# Mutating a minibinder against a RelE/ParE family toxin

Our target is a type II toxin-antitoxin system RelE/ParE family toxin from a Gammaproteobacteria bacterium.

Target sequence: MSVEWEPSATAELVEHVVDYAERYDPVVAYRIYDDVRERAEILDDQPRLGRPGRVRGTREFVVTGTPFILVYQVESSTVRMLRVLHGHQQWPSD

Starting binder: MIRITRTEGRDGDFIRVEDDETGRVYDFEAFLFPGTNLAFAMAADEDGQYAAFIDLARERADIAEVPDSESFRRIAERLERFAARR

Structure prediction before any mutation:
Amino acid sequence: MSVEWEPSATAELVEHVVDYAERYDPVVAYRIYDDVRERAEILDDQPRLGRPGRVRGTREFVVTGTPFILVYQVESSTVRMLRVLHGHQQWPSD
Amino acid sequence: MIRITRTEGRDGDFIRVEDDETGRVYDFEAFLFPGTNLAFAMAADEDGQYAAFIDLARERADIAEVPDSESFRRIAERLERFAARR
Repeated sequence: MSVEWEPSATAELVEHVVDYAERYDPVVAYRIYDDVRERAEILDDQPRLGRPGRVRGTREFVVTGTPFILVYQVESSTVRMLRVLHGHQQWPSD
Repeated sequence: MIRITRTEGRDGDFIRVEDDETGRVYDFEAFLFPGTNLAFAMAADEDGQYAAFIDLARERADIAEVPDSESFRRIAERLERFAARR
């Protein structure tokens, strides 16, 4: 099984991490970035770790120690990252 | 093998990342976070729009395509504002 990142999920992760680095601490931001990508690899091995998502057919995994939530789908050979949400961000939007 | 070359300039840092496995070469405009070996970098060329988080000490670059132009522009603007405060 492999992990694939939708371009929108990649963009969101980058935006959130850059914002974190600007507001707080770039060393912590880099560690969060690395940790989020590492957690996605764990979902490759254990794709049901996230809870059923707000949108049918998705799952949501809270990245412990960060304000971020991974929204993903489990496909036959792929765990597909759809979104990276900040913890209080509304999704789906209207 | 990834090779990372930093060139310090008057207007900022430039970081070239060469990926021998794919043959890809990226010429990033980078912001090095003060007091660290970490940089955030952006590049746009005929092949696409890219962002990278670069650890110069470990010689590691995590490169991601950002094809959505609005998202790319927002990220670049944040980086430029951050760089301008120095």

Every structure here is computed, so take each effect on binding as a prediction, not a measurement.

## Arg60 to Met

Following the mutation of binder Arg60 to Met, predicted binding is reduced. We remove a charge from strand 6, but neither design can be placed reliably on the target, so contacts offer no explanation. The starting design remains our baseline, the best so far.

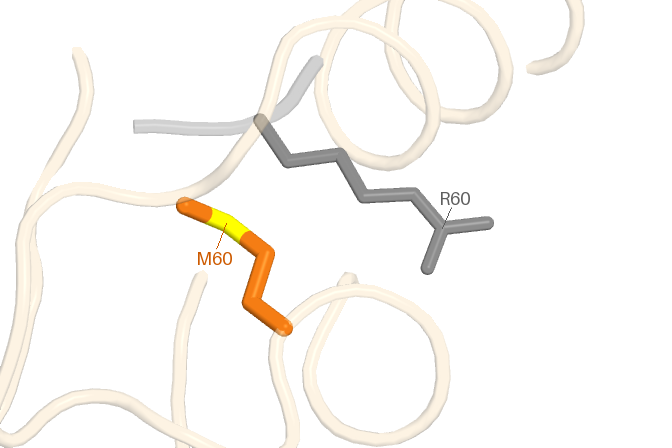
Arg60 to Met, old side chain gray and new orange; target residues, otherwise blue, are too distant to draw. Here and below, any dashes link polar atoms that lie close in one sampled model; the text goes by what most predictions agree on, which may be fewer bonds.

## Pro67 to Asp

Honestly, the Pro67 to Asp mutant looks like a step backward in the predictions. Losing proline may loosen this loop, but we have no trustworthy interface to inspect.

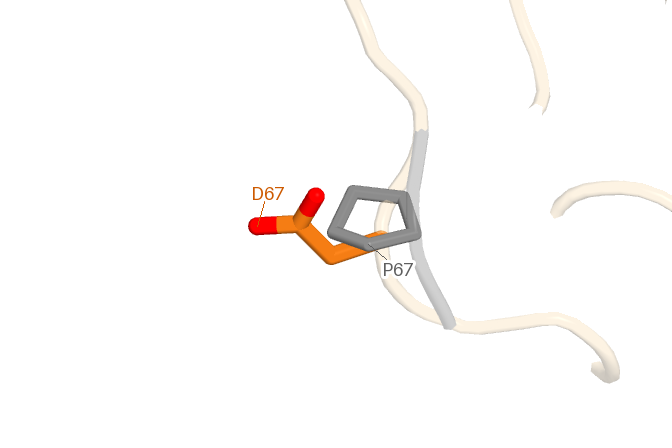
Pro67 to Asp, with no target residue near enough to draw.

## Ile75 to Pro

It would seem that Ile75 to Pro leaves predicted affinity lower. Placement remains uncertain, though proline, lacking a backbone amide hydrogen, probably disrupts the binder's helix.

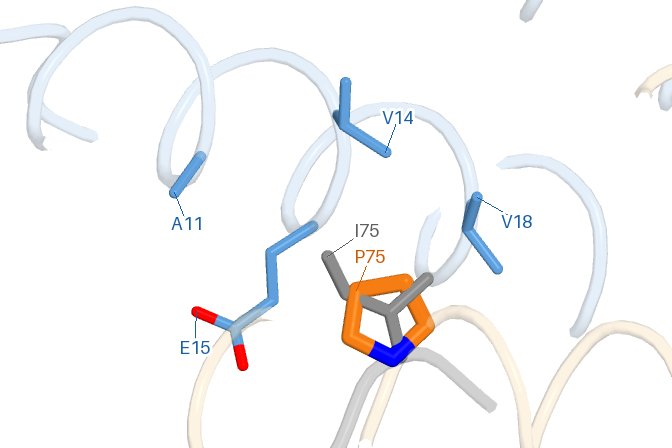
Ile75 to Pro, with target Ala11, Val14, Glu15 and Val18.

## Phe82 to Pro

Following Phe82 to Pro, modeled binding is reduced. This variant also finds no clear position, and proline may again be disturbing the helix.

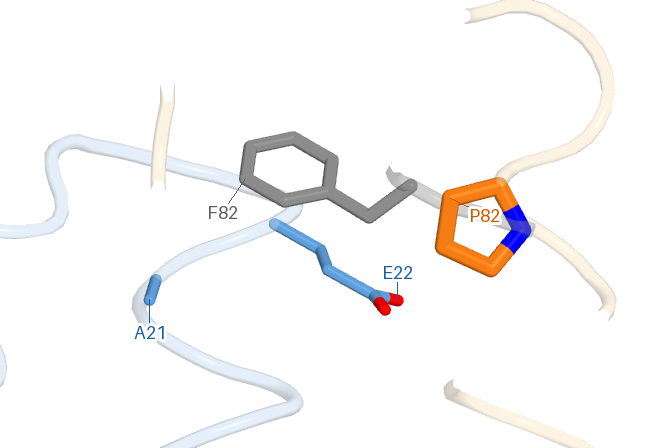
Phe82 to Pro, with target Ala21 and Glu22.

## Thr36 to Met, Phe53 to Tyr, Arg78 to Met

Honestly, combining Thr36 to Met, Phe53 to Tyr and Arg78 to Met looks like a predicted setback. A loop, strand 5 and the helix change together, with no dependable contacts to separate their effects.

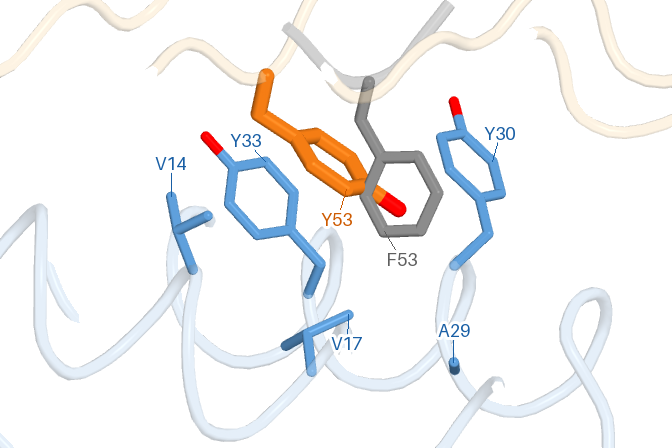
Phe53 to Tyr, with target Val14, Val17, Tyr30 and Tyr33.

## Asp55 to Ala

It would seem that Asp55 to Ala lowers computed affinity. Strand 5 loses a carboxylate, but with the complex unresolved, we cannot say why that matters.

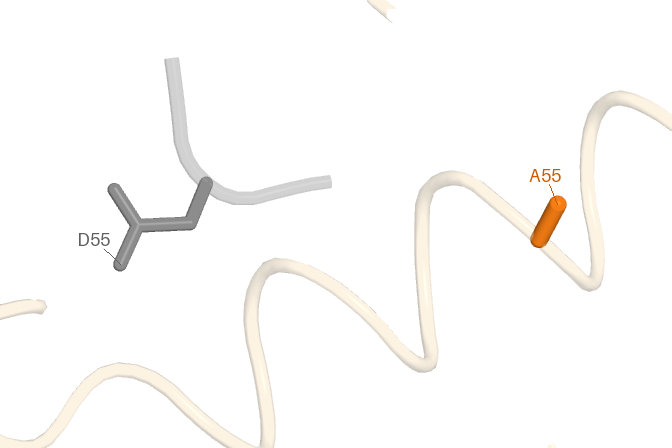
Asp55 to Ala, with no target residue in range.

## Ile54 to Met

Following Ile54 to Met, predicted binding is essentially unaltered. Exchanging hydrophobic side chains on strand 5 leaves the placement uncertain, and we keep the starting design.

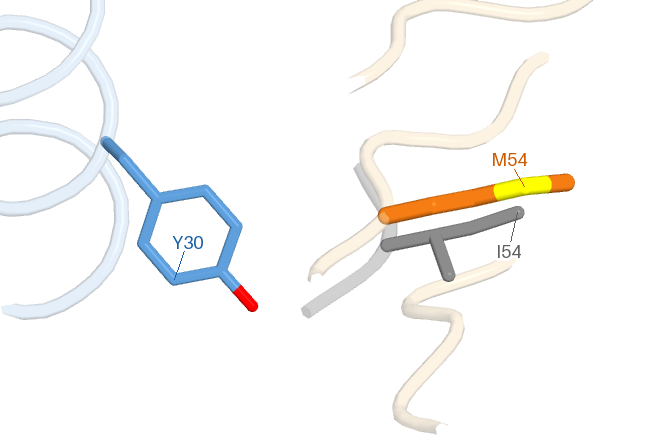
Ile54 to Met, with target Tyr30.

## Phe82 to Trp

Honestly, the Phe82 to Trp mutant looks like a predicted improvement, and it becomes the baseline. We now have a credible complex, where this helix residue rests against target Val18 and Glu22 and hydrogen-bonds to the latter. Tryptophan's larger ring and its NH donor, which phenylalanine lacks, plausibly suit this partly greasy, partly acidic patch.

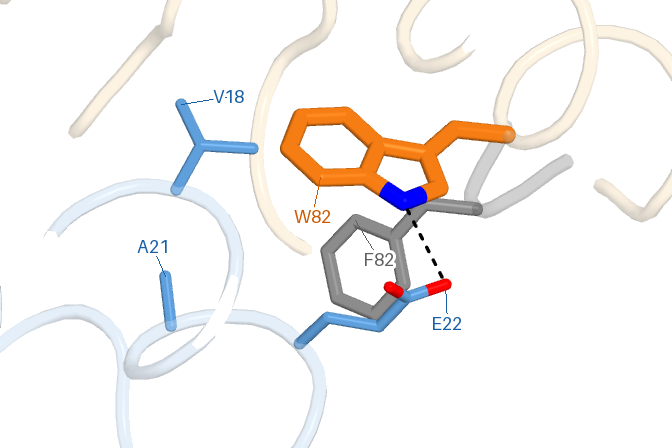
Phe82 to Trp, with target Val18, Ala21 and Glu22.

## Phe33 to Ile

It would seem that Phe33 to Ile leaves predicted affinity higher, so we keep it. This loop residue stays against target Pro26 and trades Ala21 for Tyr30. Binder Phe40 moves from target Val14 and Val18 to Ala21, while binder Leu38 leaves target Val27. The backbones of binder Phe53 and Ile54 gain hydrogen bonds to target Tyr30, so perhaps the smaller side chain lets the sheet settle better.

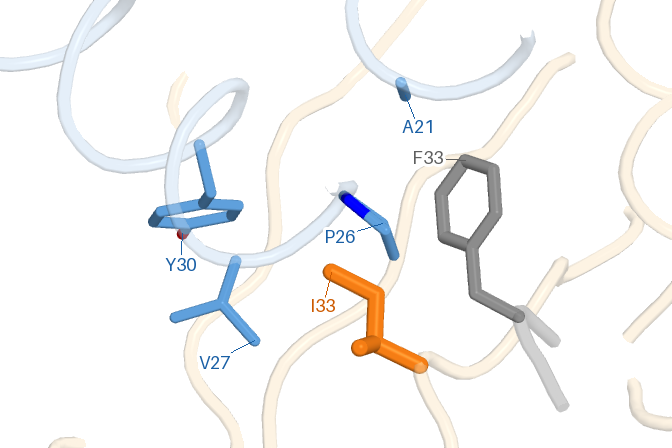
Phe33 to Ile, with target Ala21, Pro26, Val27 and Tyr30.

## Phe53 to Gln, Ile54 to Met, Val66 to Ile

Following Phe53 to Gln, Ile54 to Met and Val66 to Ile, predicted binding falls sharply, and reliable placement is lost. In the baseline, Phe53 nestles among target Val14, Val17, Tyr30 and Tyr33, Ile54 bonds through its backbone, and Val66 only grazes target Ala11. Polar glutamine in that hydrophobic patch is our likeliest suspect, though it is not tested alone.

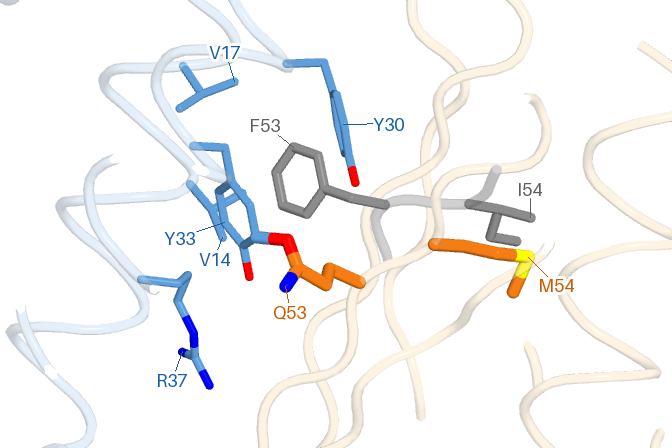
Phe53 to Gln and Ile54 to Met, with target Val14, Val17, Tyr30 and Tyr33.

## Asp62 to Ser, Arg74 to Glu, Ile75 to Leu

Honestly, combining Asp62 to Ser, Arg74 to Glu and Ile75 to Leu looks like a big predicted step backward, with no convincing complex. Binder Asp62 had touched target Tyr33 near the like-charged Asp34, and binder Ile75 lay against target Val14 and Glu15. Binder Arg74 formed a salt bridge with that glutamate, so reversing its charge may turn attraction into repulsion.

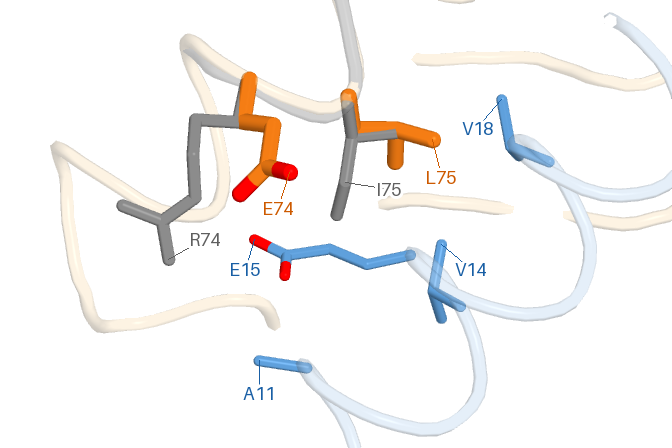
Ile75 to Leu and Arg74 to Glu overlaid on the earlier complex, with target Ala11, Val14, Glu15 and Val18.

## Ile54 to Trp, Trp82 to Phe

It would seem that Ile54 to Trp with Trp82 to Phe leaves computed affinity far lower and the placement unclear. We remove the tryptophan that first gave a credible complex, which by now lies against target Glu22 and Pro26. That probably hurts, although extra bulk at position 54, whose backbone bonded to target Tyr30, may contribute.

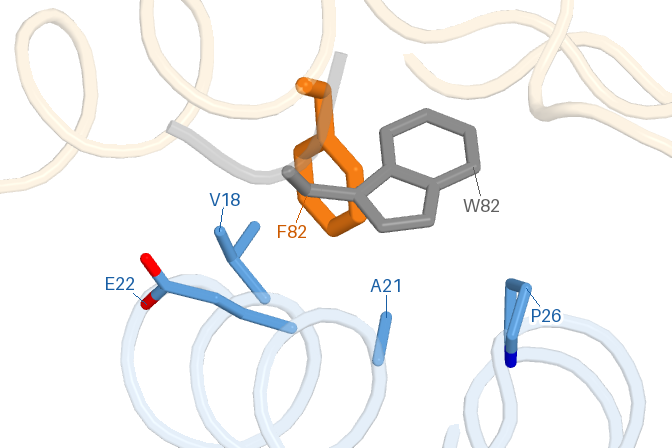
Trp82 to Phe, with target Val18, Ala21, Glu22 and Pro26.

## Pro67 to Glu, Ser71 to Ala

Following Pro67 to Glu and Ser71 to Ala, predicted binding is enhanced, and both join the baseline. The contacts don't explain it: position 67 still meets target Pro7, and position 71 still brushes target Ala11 and Glu15. Alanine may steady the binder's helix, but we cannot credit either mutation alone.

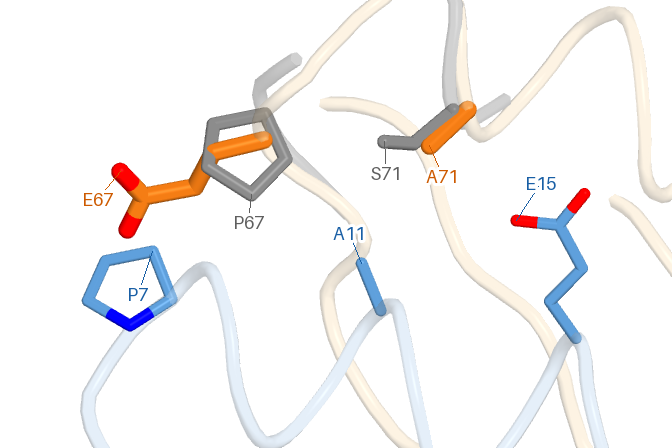
Pro67 to Glu and Ser71 to Ala, with target Pro7, Ala11 and Glu15.

## Ala51 to Val, Glu59 to Arg, Asp62 to Gln

Honestly, the variant with Ala51 to Val, Glu59 to Arg and Asp62 to Gln looks like a predicted improvement, and we carry all three forward. On strand 5, Val51 offers more hydrophobic surface to the same target residue, Val14. Position 59 makes no lasting contact either way.

On strand 6, Asp62 had by now formed a hydrogen bond to target Tyr33 and a salt bridge to target Arg37. Glutamine gives those up, stays against Tyr33 and hydrogen-bonds to target Asp34. Elsewhere, binder Arg78 gains contact with target Glu22, while binder Ile54 loses its bond to Tyr30. Shedding negative charge may suit this acidic face, though the effects are entangled.

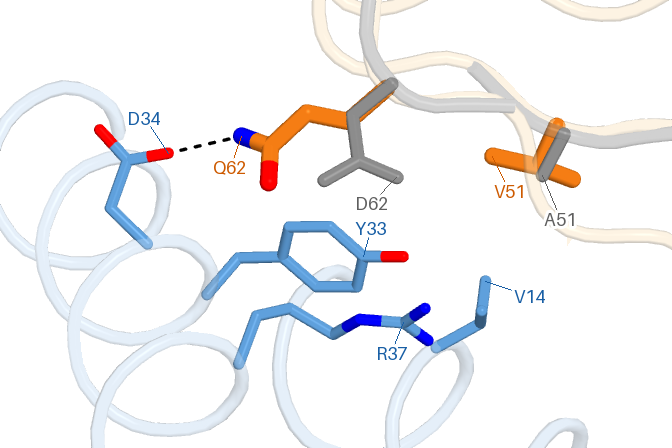
Asp62 to Gln and Ala51 to Val, with target Val14, Tyr33, Asp34 and Arg37.

## Phe53 to Tyr, Asp55 to Phe

It would seem that Phe53 to Tyr with Asp55 to Phe leaves expected affinity much lower, with no dependable placement. Both original residues hydrogen-bond to target Tyr30 through their backbones. A hydroxyl in the hydrophobic patch, or a bulky ring at position 55, could unseat strand 5.

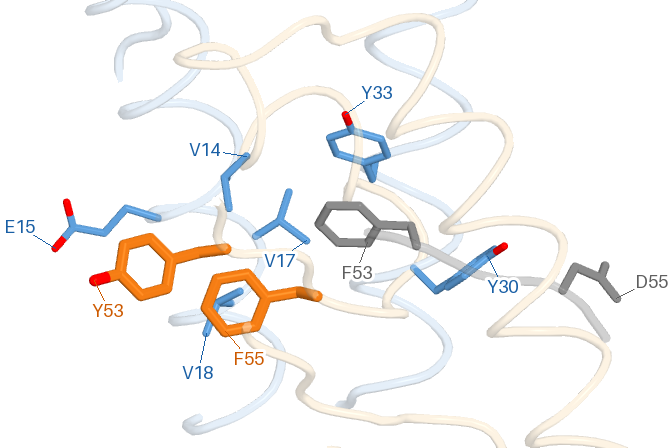
Phe53 to Tyr and Asp55 to Phe overlaid on the earlier complex, with target Val14, Val17, Tyr30 and Tyr33.

## Arg78 to Asn

Following Arg78 to Asn, modeled binding is reduced. The arginine lies along target Val18, Asp19 and Glu22, forming salt bridges with the acids. Short, neutral asparagine instead meets target Tyr30 and Asp34, hydrogen-bonding to the tyrosine, with the binder sitting differently. Arginine's reach and charge probably help position the helix.

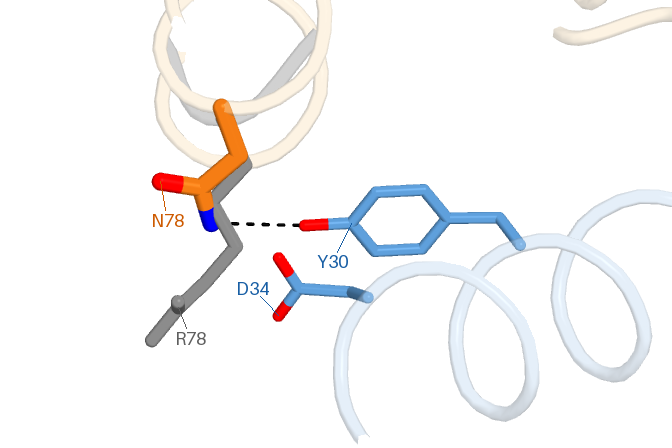
Arg78 to Asn, with the old binder overlaid on the new complex, beside target Tyr30 and Asp34.

## Asp55 to Leu

Honestly, the Asp55 to Leu mutant looks like a major predicted setback, and the binder has no clear seat. Leucine could in principle keep the backbone hydrogen bond to target Tyr30, so that contact doesn't explain the loss. Since alanine also fared poorly, aspartate may support the binder's local shape.

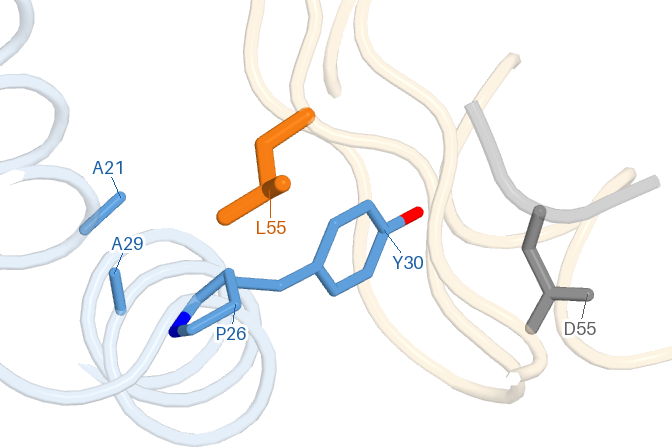
Asp55 to Leu overlaid on the earlier complex, with target Ala21, Pro26, Ala29 and Tyr30.

## Ile33 to Gln, Arg74 to Asp, Arg85 to Tyr

It would seem that Ile33 to Gln, Arg74 to Asp and Arg85 to Tyr leave predicted affinity far lower, without a trustworthy complex. Ile33 had covered target Pro26, Arg74 paired with target Glu15, and Arg85 held target Glu22 by both its charge and its backbone. Lost hydrophobic contact and lost charge pairing could each contribute.

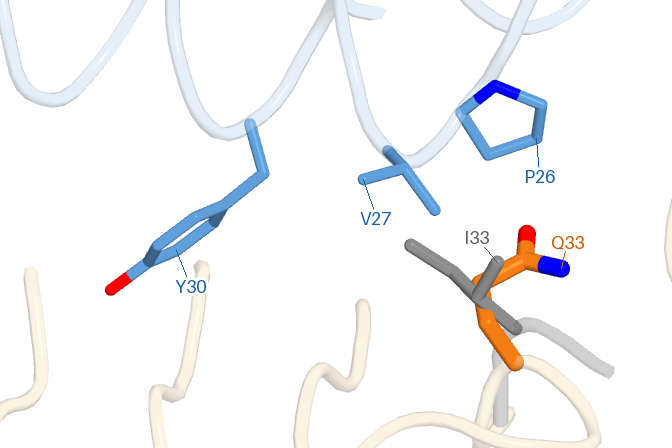
Ile33 to Gln, with target Pro26, Val27 and Tyr30.

## Phe53 to Leu, Ile75 to Thr

Following Phe53 to Leu and Ile75 to Thr, computed binding is greatly reduced, and the binder shifts. Leu53 keeps target Val14 and Tyr33 and adds Leu13, but loses Val17 and Tyr30. Thr75 no longer holds target Val14, Glu15 or Val18. Binder Thr36, Leu38 and Phe40 find new partners, while Phe40 leaves target Pro26 and Tyr30 and binder Asp55 loses its backbone bond. The smaller side chains probably underfill the interface.

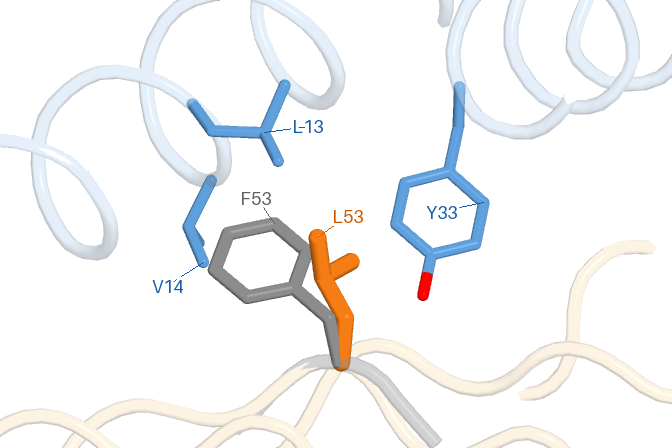
Phe53 to Leu, with the old binder overlaid on the new complex, beside target Leu13, Val14 and Tyr33.

## What this target wants

Our best design carries Phe33 to Ile, Ala51 to Val, Glu59 to Arg, Asp62 to Gln, Pro67 to Glu, Ser71 to Ala and Phe82 to Trp. Its predicted binding is far better than the start's, with a confidently modeled interface.

Final binder: MIRITRTEGRDGDFIRVEDDETGRVYDFEAFLIPGTNLAFAMAADEDGQYVAFIDLARRRAQIAEVEDSEAFRRIAERLERWAARR

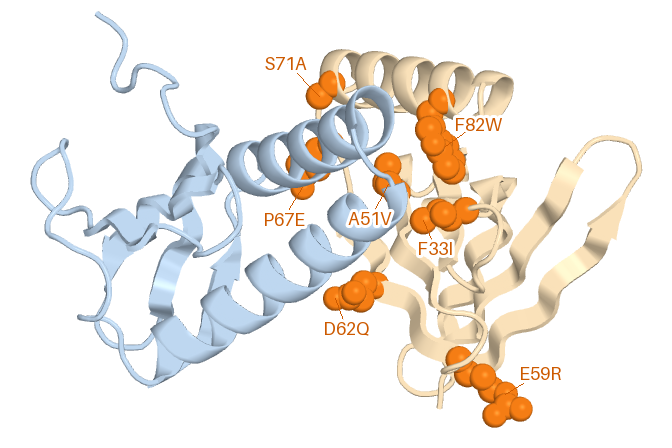
The whole complex, target pale blue and binder pale orange, with mutated side chains as orange spheres.

The predictions favor a hydrophobic center against the target's helices: phenylalanine at binder position 53 among target Val14, Val17, Tyr30 and Tyr33, supported by binder Val51, Ile75 and Leu79. Binder Ile33, Leu38 and Phe40 cover the patch around target Pro26 and Tyr30. Single mutations support isoleucine at 33 and tryptophan at 82, each over phenylalanine.

Around that center, they favor long, positive side chains facing the target's acids: Arg74 for target Glu15, Arg78 for Asp19 and Glu22, Arg81 and Arg85 for Glu22, and Arg60, helped by neutral Gln62, for Asp34.

They disfavor helix prolines, replacing binder Asp55 with a hydrophobic residue, and shortening Arg78 to asparagine. Less certainly, because those mutations came in groups, they also argue against acids at position 74, threonine at 75 and replacing Phe53.